# Fitting an antibody to a ribonuclease P protein

A lone cysteine sat on a helix within the binding site on the target, the protein component of Neisseria ribonuclease P. The binder was an antibody Fv. All structures and binding outcomes described here came from computation, not measurement.

Target: MQVLQSDINPYGHARLGLVVGKKAAKRANERNYMKRVIREWFRCHKNELPPRDFVVRVKQRFDRSSFTEARRELAQLMLSQKS

Starting design: VH: EVQLVQSGAEVKKPGASVKVSCKASGYNVLLYKIYWVRQAPGQGLEWIGEIQFYNGETNFNEKFKSRATLTVDTSTSTAYLELSSLRSEDTAVYYCARVNGIYYWGQGTLVTVSS VL: DIQMTQSPSSLSASVGDRVTITCKASQNVDYPLAWFQQKPGKAPKGLIYSADLLQSGVPSRFSGSGSGTDFTLTISSLQPEDFATYYCQQSYDLPYTFGQGTKVEIK

A model of the two together, with the target as the first chain:
């Protein structure tokens, strides 16, 4: 996955945008699964995120068998150790 | 590197107030919250509250809400905790922390409240 | 408020032992769960974030697991520098709360 972050937004909390195209997964149900996983992660971690707009782009399909790896990758990208 | 440097130890009498500073460096302070946490001698950690540099918005543990004030000064990258109406049970080490899932802690400030 | 209960409150172990510490939440906290190490007279040090991710610079003998209400910190082979008090903390819902701590002592 790739995560792009805006400058500080005027809304006072983090916001999420998703880019999950047919290059990541051909089937709509596969794309919808990935969107749901990312949205749920975002909902659970919003208190830890800065007031920026985050755009999460899925480059490679993940599914139930790779959920743990995808969740850990998302956490590493979104909860950066660097400023 | 990320650093949080706190003001020095303080000795106060019951009924007084104390103001602890936390100067942040090595990152963009507008992007992160500062938590305040205390630890009484021989005790565990207790979350006091949080503040955001960019808008001054705060959340408090209800236990402290009536006596604690959190402020920030973005021009100096410094967060402040003020605790009023001090009692002997407020004797503790007070920590600030920068949080984004990952914590960076200040060195702590001992506040001693004794008559 | 979400209460975080650690078990055990203290333990004695030898260098090389596998140590397991548990943290139980009174309500679901999903994944926003952190683990800290604290030595006497020092500030806490972050070990694990998001339940199971190792913070940079932390030795790989430390690992976290769990989600929801039941979480575990594991030290695979205890080292002399690991004798300390360990705390969990949830950051899922306000107010954020710490476990009461687990003291790991030399046997």
């Amino acid at each position: 996955m790739q995560v792009l972050q805006s400058d500080i937004n005027p809304y006072g909390h983090a916001r999420l945008g998703l880019v999950v195209g047919k290059k990541a997964a051909k089937r709509a149900n596969e794309r919808n699964y990935m969107k749901r996983v990312i949205r749920e992660w975002f909902r659970c971690h919003k208190n830890e995120l800065p007031p920026r707009d985050f755009v999460v782009r899925v480059k490679q399909r993940f599914d139930r068998s790779s959920f743990t790896e995808a969740r850990r990758e998302l956490a590493q990208l979104m909860l950066s150790q660097k400023s | 590197e990320v650093q949080l440097v706190q003001s020095g130890a303080e000795v106060k009498k019951p009924g007084a107030s104390v103001k602890v500073s936390c100067k942040a460096s090595g990152y963009n302070v507008l992007l992160y919250k500062i938590y305040w946490v205390r630890q009484a001698p021989g005790q565990g950690l207790e979350w006091i509250g949080e503040i955001q540099f960019y808008n001054g918005e705060t959340n408090f543990n209800e236990k402290f809400k009536s006596r604690a004030t959190l402020t920030v000064d973005t021009s100096t990258s410094t967060a402040y905790l003020e605790l009023s109406s001090l009692r002997s049970e407020d004797t503790a080490v007070y920590y600030c922390a920068r949080v984004n899932g990952i914590y960076y802690w200040g060195q702590g400030t001992l506040v001693t409240v004794s008559s | 408020d979400i209460q975080m209960t650690q078990s055990p409150s203290s333990l004695s172990a030898s260098v090389g032992d596998r140590v397991t510490i548990t943290c139980k939440a009174s309500q679901n906290v999903d994944y926003p769960l952190a683990w800290f190490q604290q030595k006497p007279g020092k500030a806490p040090k972050g070990l694990i974030y998001s339940a199971d991710l190792l913070q940079s610079g932390v030795p790989s003998r430390f690992s976290g697991s769990g989600s929801g209400t039941d979480f575990t910190l594991t030290i695979s082979s205890l080292q002399p520098e690991d004798f300390a008090t360990y705390y969990c903390q949830q950051s899922y819902d306000l107010p954020y709360t710490f476990g009461q701590g687990t003291k790991v002592e030399i046997k």

The prefixes H: and L: mark the binder's heavy and light chains, and target residues have no prefix. Numbering is sequential along each chain, not by an antibody scheme.

At the start, L:Asp30 and L:Tyr92 lay against that cysteine, Cys44, and L:Pro32 against His45. L:Asp52 formed salt bridges with Arg71 and Arg72, while the heavy chain reached Ile8 and the target's C-terminal tail.

## 1. H:Gln52Asn

H:Gln52Asn was predicted to leave binding about the same. The glutamine had only brushed Gly12 and Pro51, whereas the shorter amide hydrogen-bonded to the Gly12 backbone. L:Tyr92 lost its backbone bond to Asn47, perhaps cancelling the gain. The starting design remained the running best.

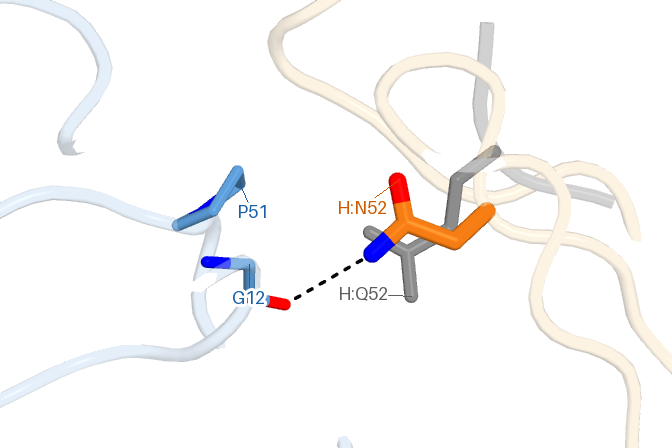
H:Gln52Asn near Gly12 and Pro51, with the old side chain gray, the new one orange and target residues blue. The close-ups each come from a single predicted structure, whose polar contacts are dashed; the discussion ignores those that don't recur across predictions.

## 2. H:Val99Leu

H:Val99Leu was predicted to strengthen binding. In CDR-H3, valine had made no steady contact, but leucine packed against Glu48. The extra reach apparently outweighed the loss of hydrogen bonds from H:Gly26 to Ser83 and from H:Lys33 to Asn47. This mutant became the running best.

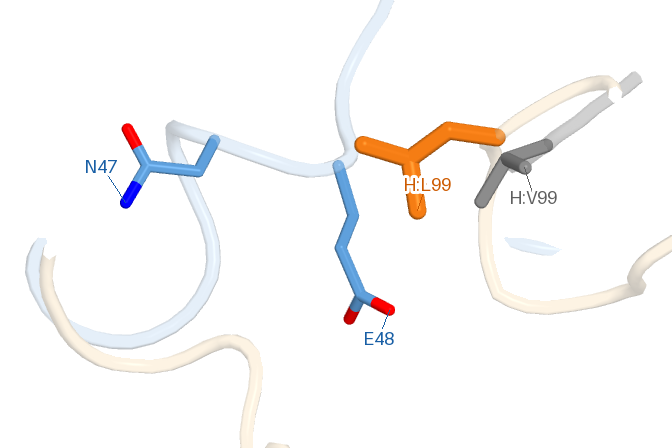
H:Val99Leu near Asn47 and Glu48.

## 3. H:Tyr54Ala and L:Tyr96Ser

Together, H:Tyr54Ala and L:Tyr96Ser were computed to be favorable, and both were carried forward. Alanine in CDR-H2 still touched Ile8 but gave up the tyrosine's bond to the Asn9 backbone. Serine in CDR-L3 let go of Asn47, which L:Leu94 contacted instead. These contacts do not readily explain the gain.

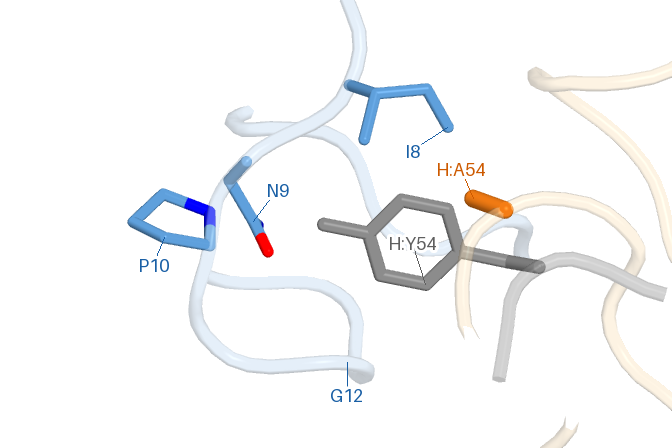
H:Tyr54Ala near Ile8, Asn9 and Gly12.

## 4. H:Tyr104Thr and L:Tyr49Val

The mutant carrying H:Tyr104Thr and L:Tyr49Val was predicted to bind far more weakly and was dropped. Framework residue L:Tyr49 had rested on Leu79, which valine scarcely reached, and threonine lost a faint contact with Gln81. Uncovering the hydrophobic Leu79 was a plausible cause, though neither mutation was tested alone.

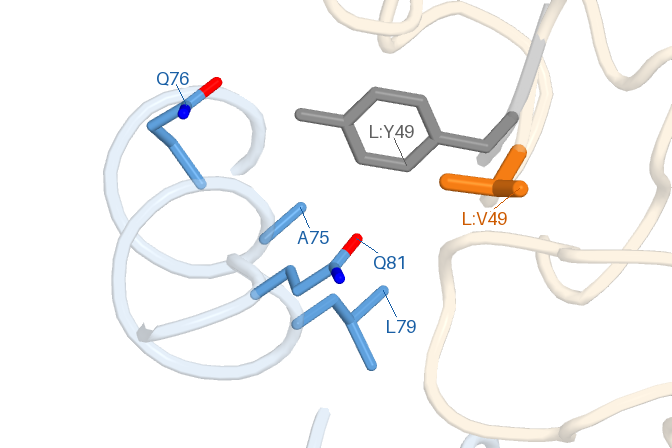
L:Tyr49Val near Ala75, Gln76 and Leu79.

## 5. H:Ile102Asp

H:Ile102Asp was expected to hurt binding and was not kept. The CDR-H3 isoleucine had packed against Ser80 and Gln81, while aspartate found no lasting partner. A short, charged side chain favors water and probably could not replace that nonpolar surface.

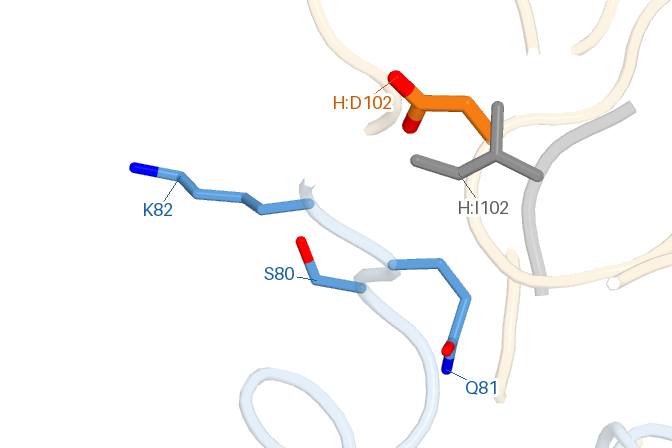
H:Ile102Asp near Ser80, Gln81 and Lys82.

## 6. L:Pro32Leu and L:Asp52Asn

L:Pro32Leu with L:Asp52Asn was predicted to diminish binding greatly, and neither was retained. No reliable bound structure emerged, so the new contacts were unknown. Leucine may have fitted poorly where the compact proline met His45, and neutral asparagine could not have formed salt bridges with Arg71 and Arg72.

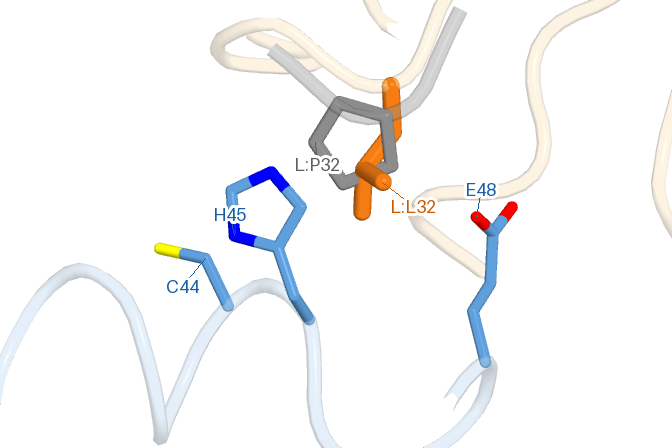
L:Pro32Leu near Cys44, His45 and Glu48.

## 7. H:Asn100Gly, L:Ser91Val and L:Ser96Tyr

With H:Asn100Gly, L:Ser91Val and the reversion L:Ser96Tyr, the antibody was predicted to bind more tightly and became the running best. Glycine removed a side chain from a position that had only skimmed the target. Valine packed against Glu48 as serine had, and the restored tyrosine regained Asn47. Elsewhere, H:Leu31 reached Gln81 and L:Ser50 switched a hydrogen bond from Arg71 to His45. No single mutation could be given the credit.

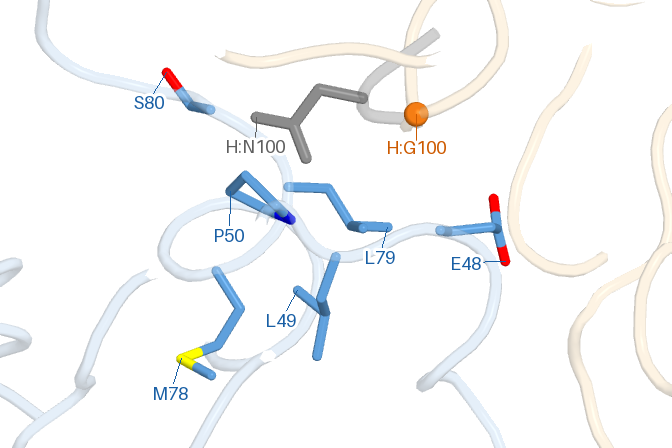
H:Asn100Gly near Glu48, Pro50 and Leu79.

## 8. H:Lys33Leu, H:Tyr103Leu and L:Tyr92Arg

Combining H:Lys33Leu, H:Tyr103Leu and L:Tyr92Arg was computed to be strongly unfavorable, so the running best stood. H:Leu33 could not make the lysine's hydrogen bond to the Asn47 backbone, and H:Leu103 lost a glancing contact with Glu48. L:Arg92 kept the tyrosine's contacts but brought positive charge close to Arg43 and Lys46. Repulsion and the missing bond may both have contributed.

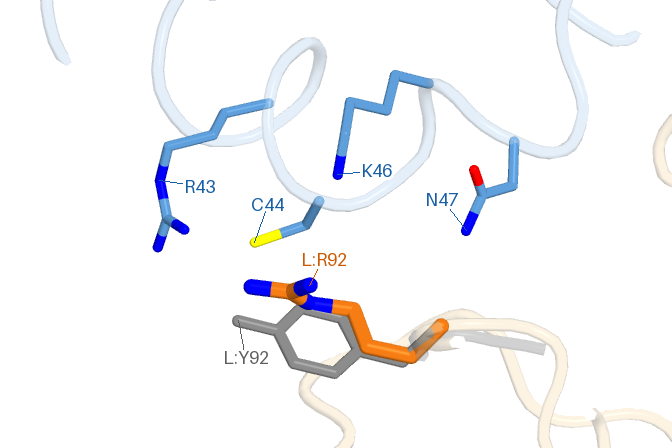
L:Tyr92Arg near Arg43, Cys44, Lys46 and Asn47.

## 9. L:Tyr96Leu

L:Tyr96Leu was computed to be roughly neutral and was not adopted. Leucine lost the ring's packing against Asn47, which suggested that this contact contributed little.

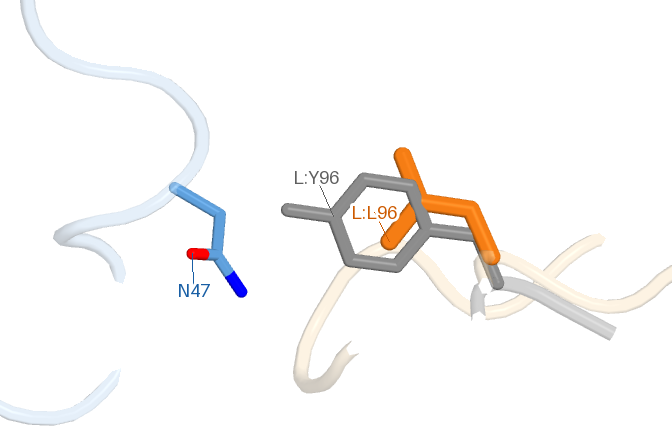
L:Tyr96Leu near Asn47.

## 10. L:Tyr92His

L:Tyr92His was expected neither to help nor to hurt, and tyrosine stayed. Histidine preserved both the packing against Cys44 and the backbone hydrogen bond to Asn47, so a smaller ring seemed sufficient.

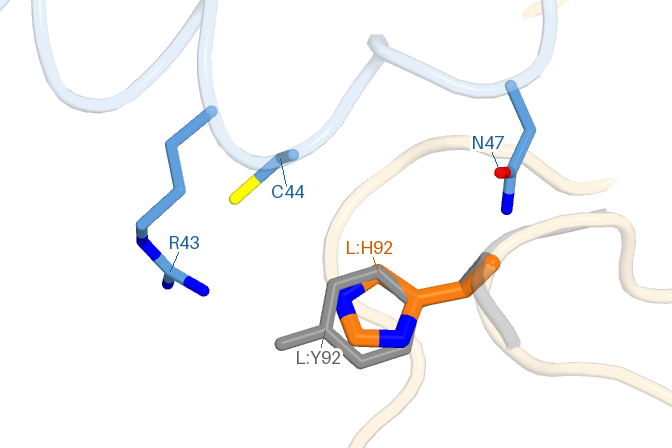
L:Tyr92His near Arg43, Cys44 and Asn47.

## 11. L:Tyr92Phe

L:Tyr92Phe left predicted binding essentially unchanged and was not carried forward. The same contacts survived, implying that the tyrosine hydroxyl was dispensable.

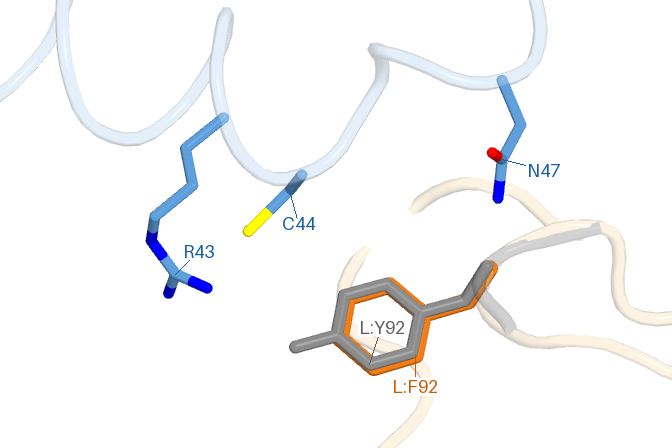
L:Tyr92Phe near Arg43, Cys44 and Asn47.

## 12. H:Tyr32His, H:Leu99Phe and H:Gly101Ser

H:Tyr32His, H:Leu99Phe and H:Gly101Ser were together predicted to weaken binding and were discarded. Phenylalanine turned light contacts with Asn47 and Glu48 into packing, and serine added a bond to the Leu79 backbone. However, histidine barely held Gln81, where tyrosine had packed, and H:Leu31 lost it too. Losses in CDR-H1 may have outweighed the new contacts in CDR-H3.

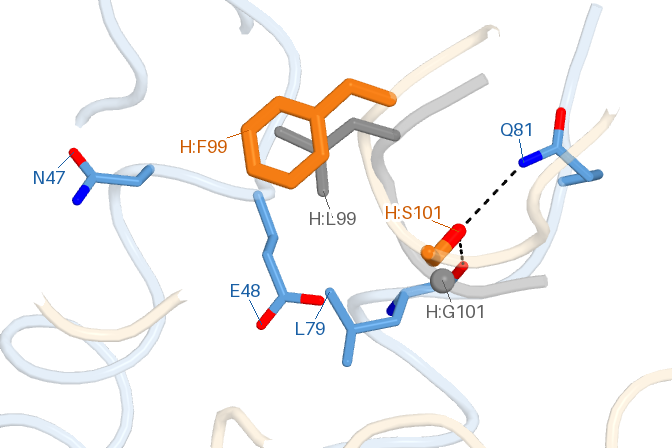
H:Gly101Ser and H:Leu99Phe near Asn47, Glu48 and Leu79.

## 13. H:Leu30Phe, H:Leu31Tyr and L:Tyr92Asp

The mutant with H:Leu30Phe, H:Leu31Tyr and L:Tyr92Asp was predicted to bind about as tightly as the running best, which stood. Both aromatic rings kept the leucines' contacts, and H:Tyr31 added a hydrogen bond to Arg52. Aspartate lost Cys44 but retained the backbone bond to Asn47. Gains and losses may have balanced.

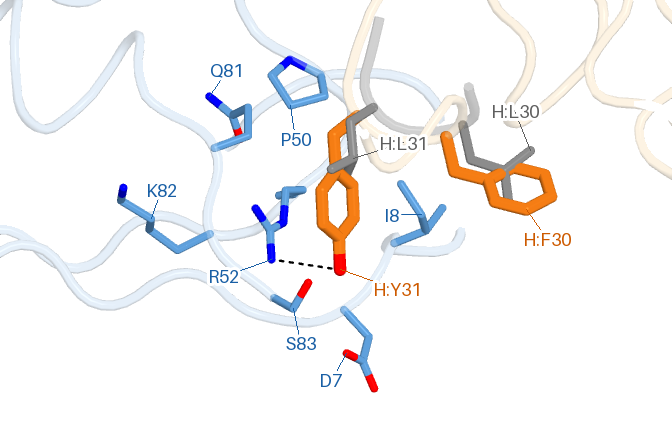
H:Leu31Tyr and H:Leu30Phe near Ile8, Arg52 and Gln81.

## 14. H:Gln52Arg, L:Asp30Gly and L:Val91Ser

As a set, H:Gln52Arg, L:Asp30Gly and L:Val91Ser were expected to hurt binding, and none was kept. Arginine traded the glutamine's Gly12 bond and Pro51 packing for a bond to the Leu49 backbone, and glycine lost Cys44. Serine gained hydrogen bonds to Asn47 and Glu48, while H:Lys33 lost its own to Asn47. New hydrogen bonds must compete with water, and these apparently failed to repay the losses.

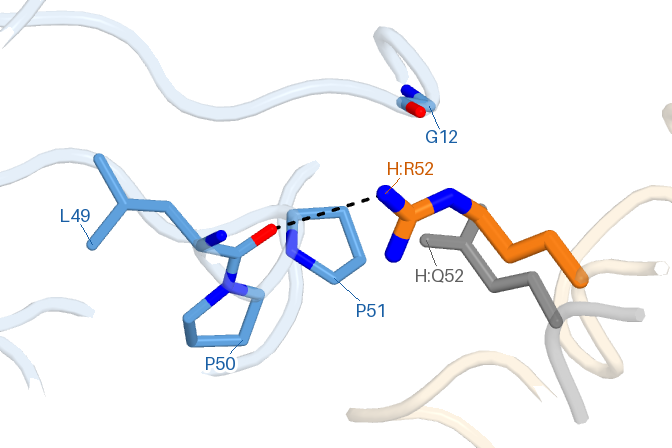
H:Gln52Arg near Gly12, Leu49 and Pro51.

## 15. H:Leu99Ile, L:Tyr49Phe and L:Asp52Ser

H:Leu99Ile, L:Tyr49Phe and L:Asp52Ser were jointly predicted to weaken binding sharply and were set aside. Isoleucine, like leucine, only grazed Glu48, and phenylalanine still covered Leu79. Serine, however, lost the salt bridges to Arg71 and Arg72, along with the backbone bond to Arg72. The missing charge was the likeliest cause, although it was not isolated.

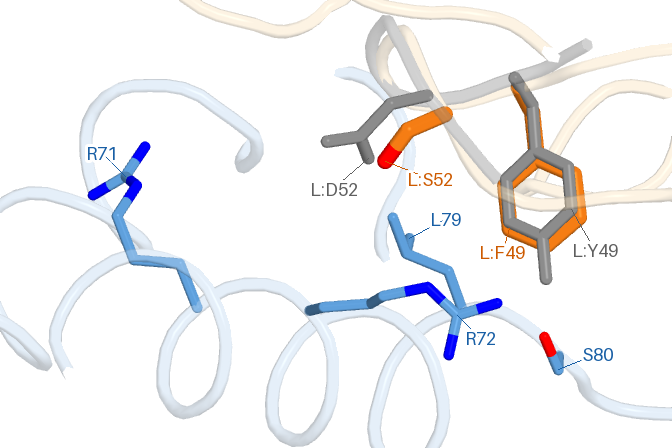
L:Asp52Ser and L:Tyr49Phe near Arg71, Arg72 and Leu79.

## 16. H:Leu31Pro and L:Val91Leu

The pair H:Leu31Pro and L:Val91Leu was computed to be unfavorable and was not retained. Proline held Ile8 and Arg52 but lost Gln81, while L:Leu91 packed against Glu48 as valine had. Proline's short reach or rigidity could have been responsible, as could the added bulk of L:Leu91.

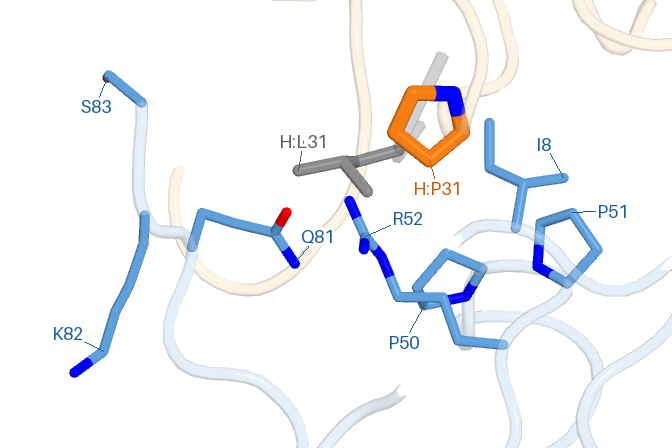
H:Leu31Pro near Ile8, Arg52 and Gln81.

## 17. L:Pro32Arg and L:Ser50Phe

L:Pro32Arg with L:Ser50Phe was predicted to diminish binding severely, and the mutant was rejected. Both original residues had met His45, proline by packing and serine by a hydrogen bond. The mutant could not be placed on the target with confidence, so crowding by the larger side chains remained only an inference.

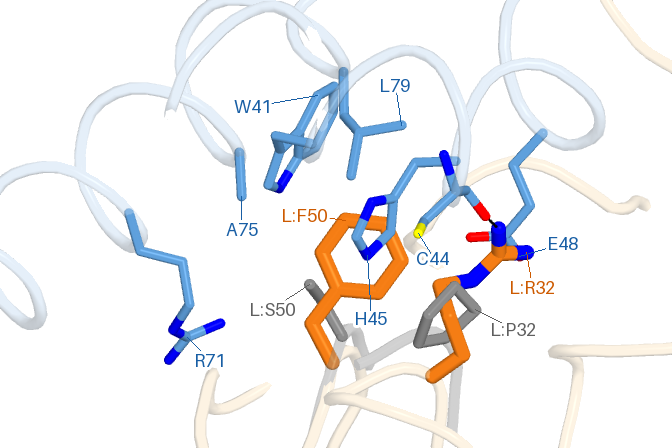
L:Ser50Phe and L:Pro32Arg near Trp41, His45 and Arg71.

## The final design and its lessons

The overall best was mutant 7, which carried H:Tyr54Ala, H:Val99Leu, H:Asn100Gly and L:Ser91Val. It was predicted to bind far more tightly than the start, with a confidently modelled interface.

Final design: VH: EVQLVQSGAEVKKPGASVKVSCKASGYNVLLYKIYWVRQAPGQGLEWIGEIQFANGETNFNEKFKSRATLTVDTSTSTAYLELSSLRSEDTAVYYCARLGGIYYWGQGTLVTVSS VL: DIQMTQSPSSLSASVGDRVTITCKASQNVDYPLAWFQQKPGKAPKGLIYSADLLQSGVPSRFSGSGSGTDFTLTISSLQPEDFATYYCQQVYDLPYTFGQGTKVEIK

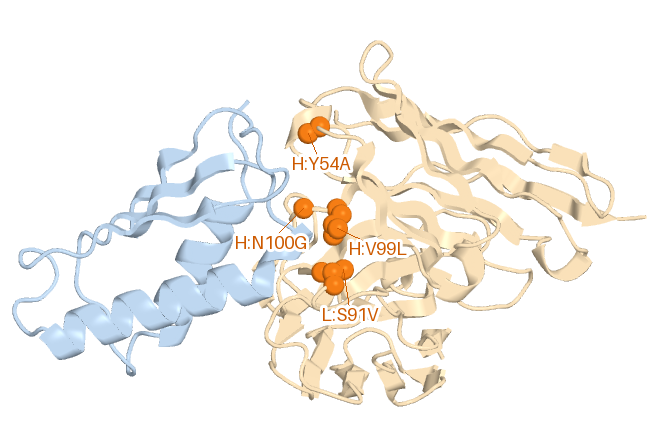
The final complex, with the target pale blue, the binder pale orange and side chains that differ from the start as orange spheres.

On the light chain, the predictions favored an acidic L:Asp52 facing Arg71 and Arg72, compact L:Pro32 and L:Ser50 beside His45, and an aromatic ring at L:49 over Leu79. On the heavy chain, they favored leucine over valine at H:99, nonpolar H:Ile102 against the tail, and a hydrogen-bond donor at H:33 for the Asn47 backbone. They also favored side chains at H:31 and H:32 large enough to reach Gln81, and accepted small ones at H:54 and H:100. Most of these preferences came from combined mutations and are therefore tentative.

L:92 tolerated several rings, and L:96 did not need one. The changes to avoid, by these predictions, were bulk beside His45, positive charge near Arg43 and Lys46, loss of the acid facing the arginine pair, and thinner packing around Leu79 and Gln81.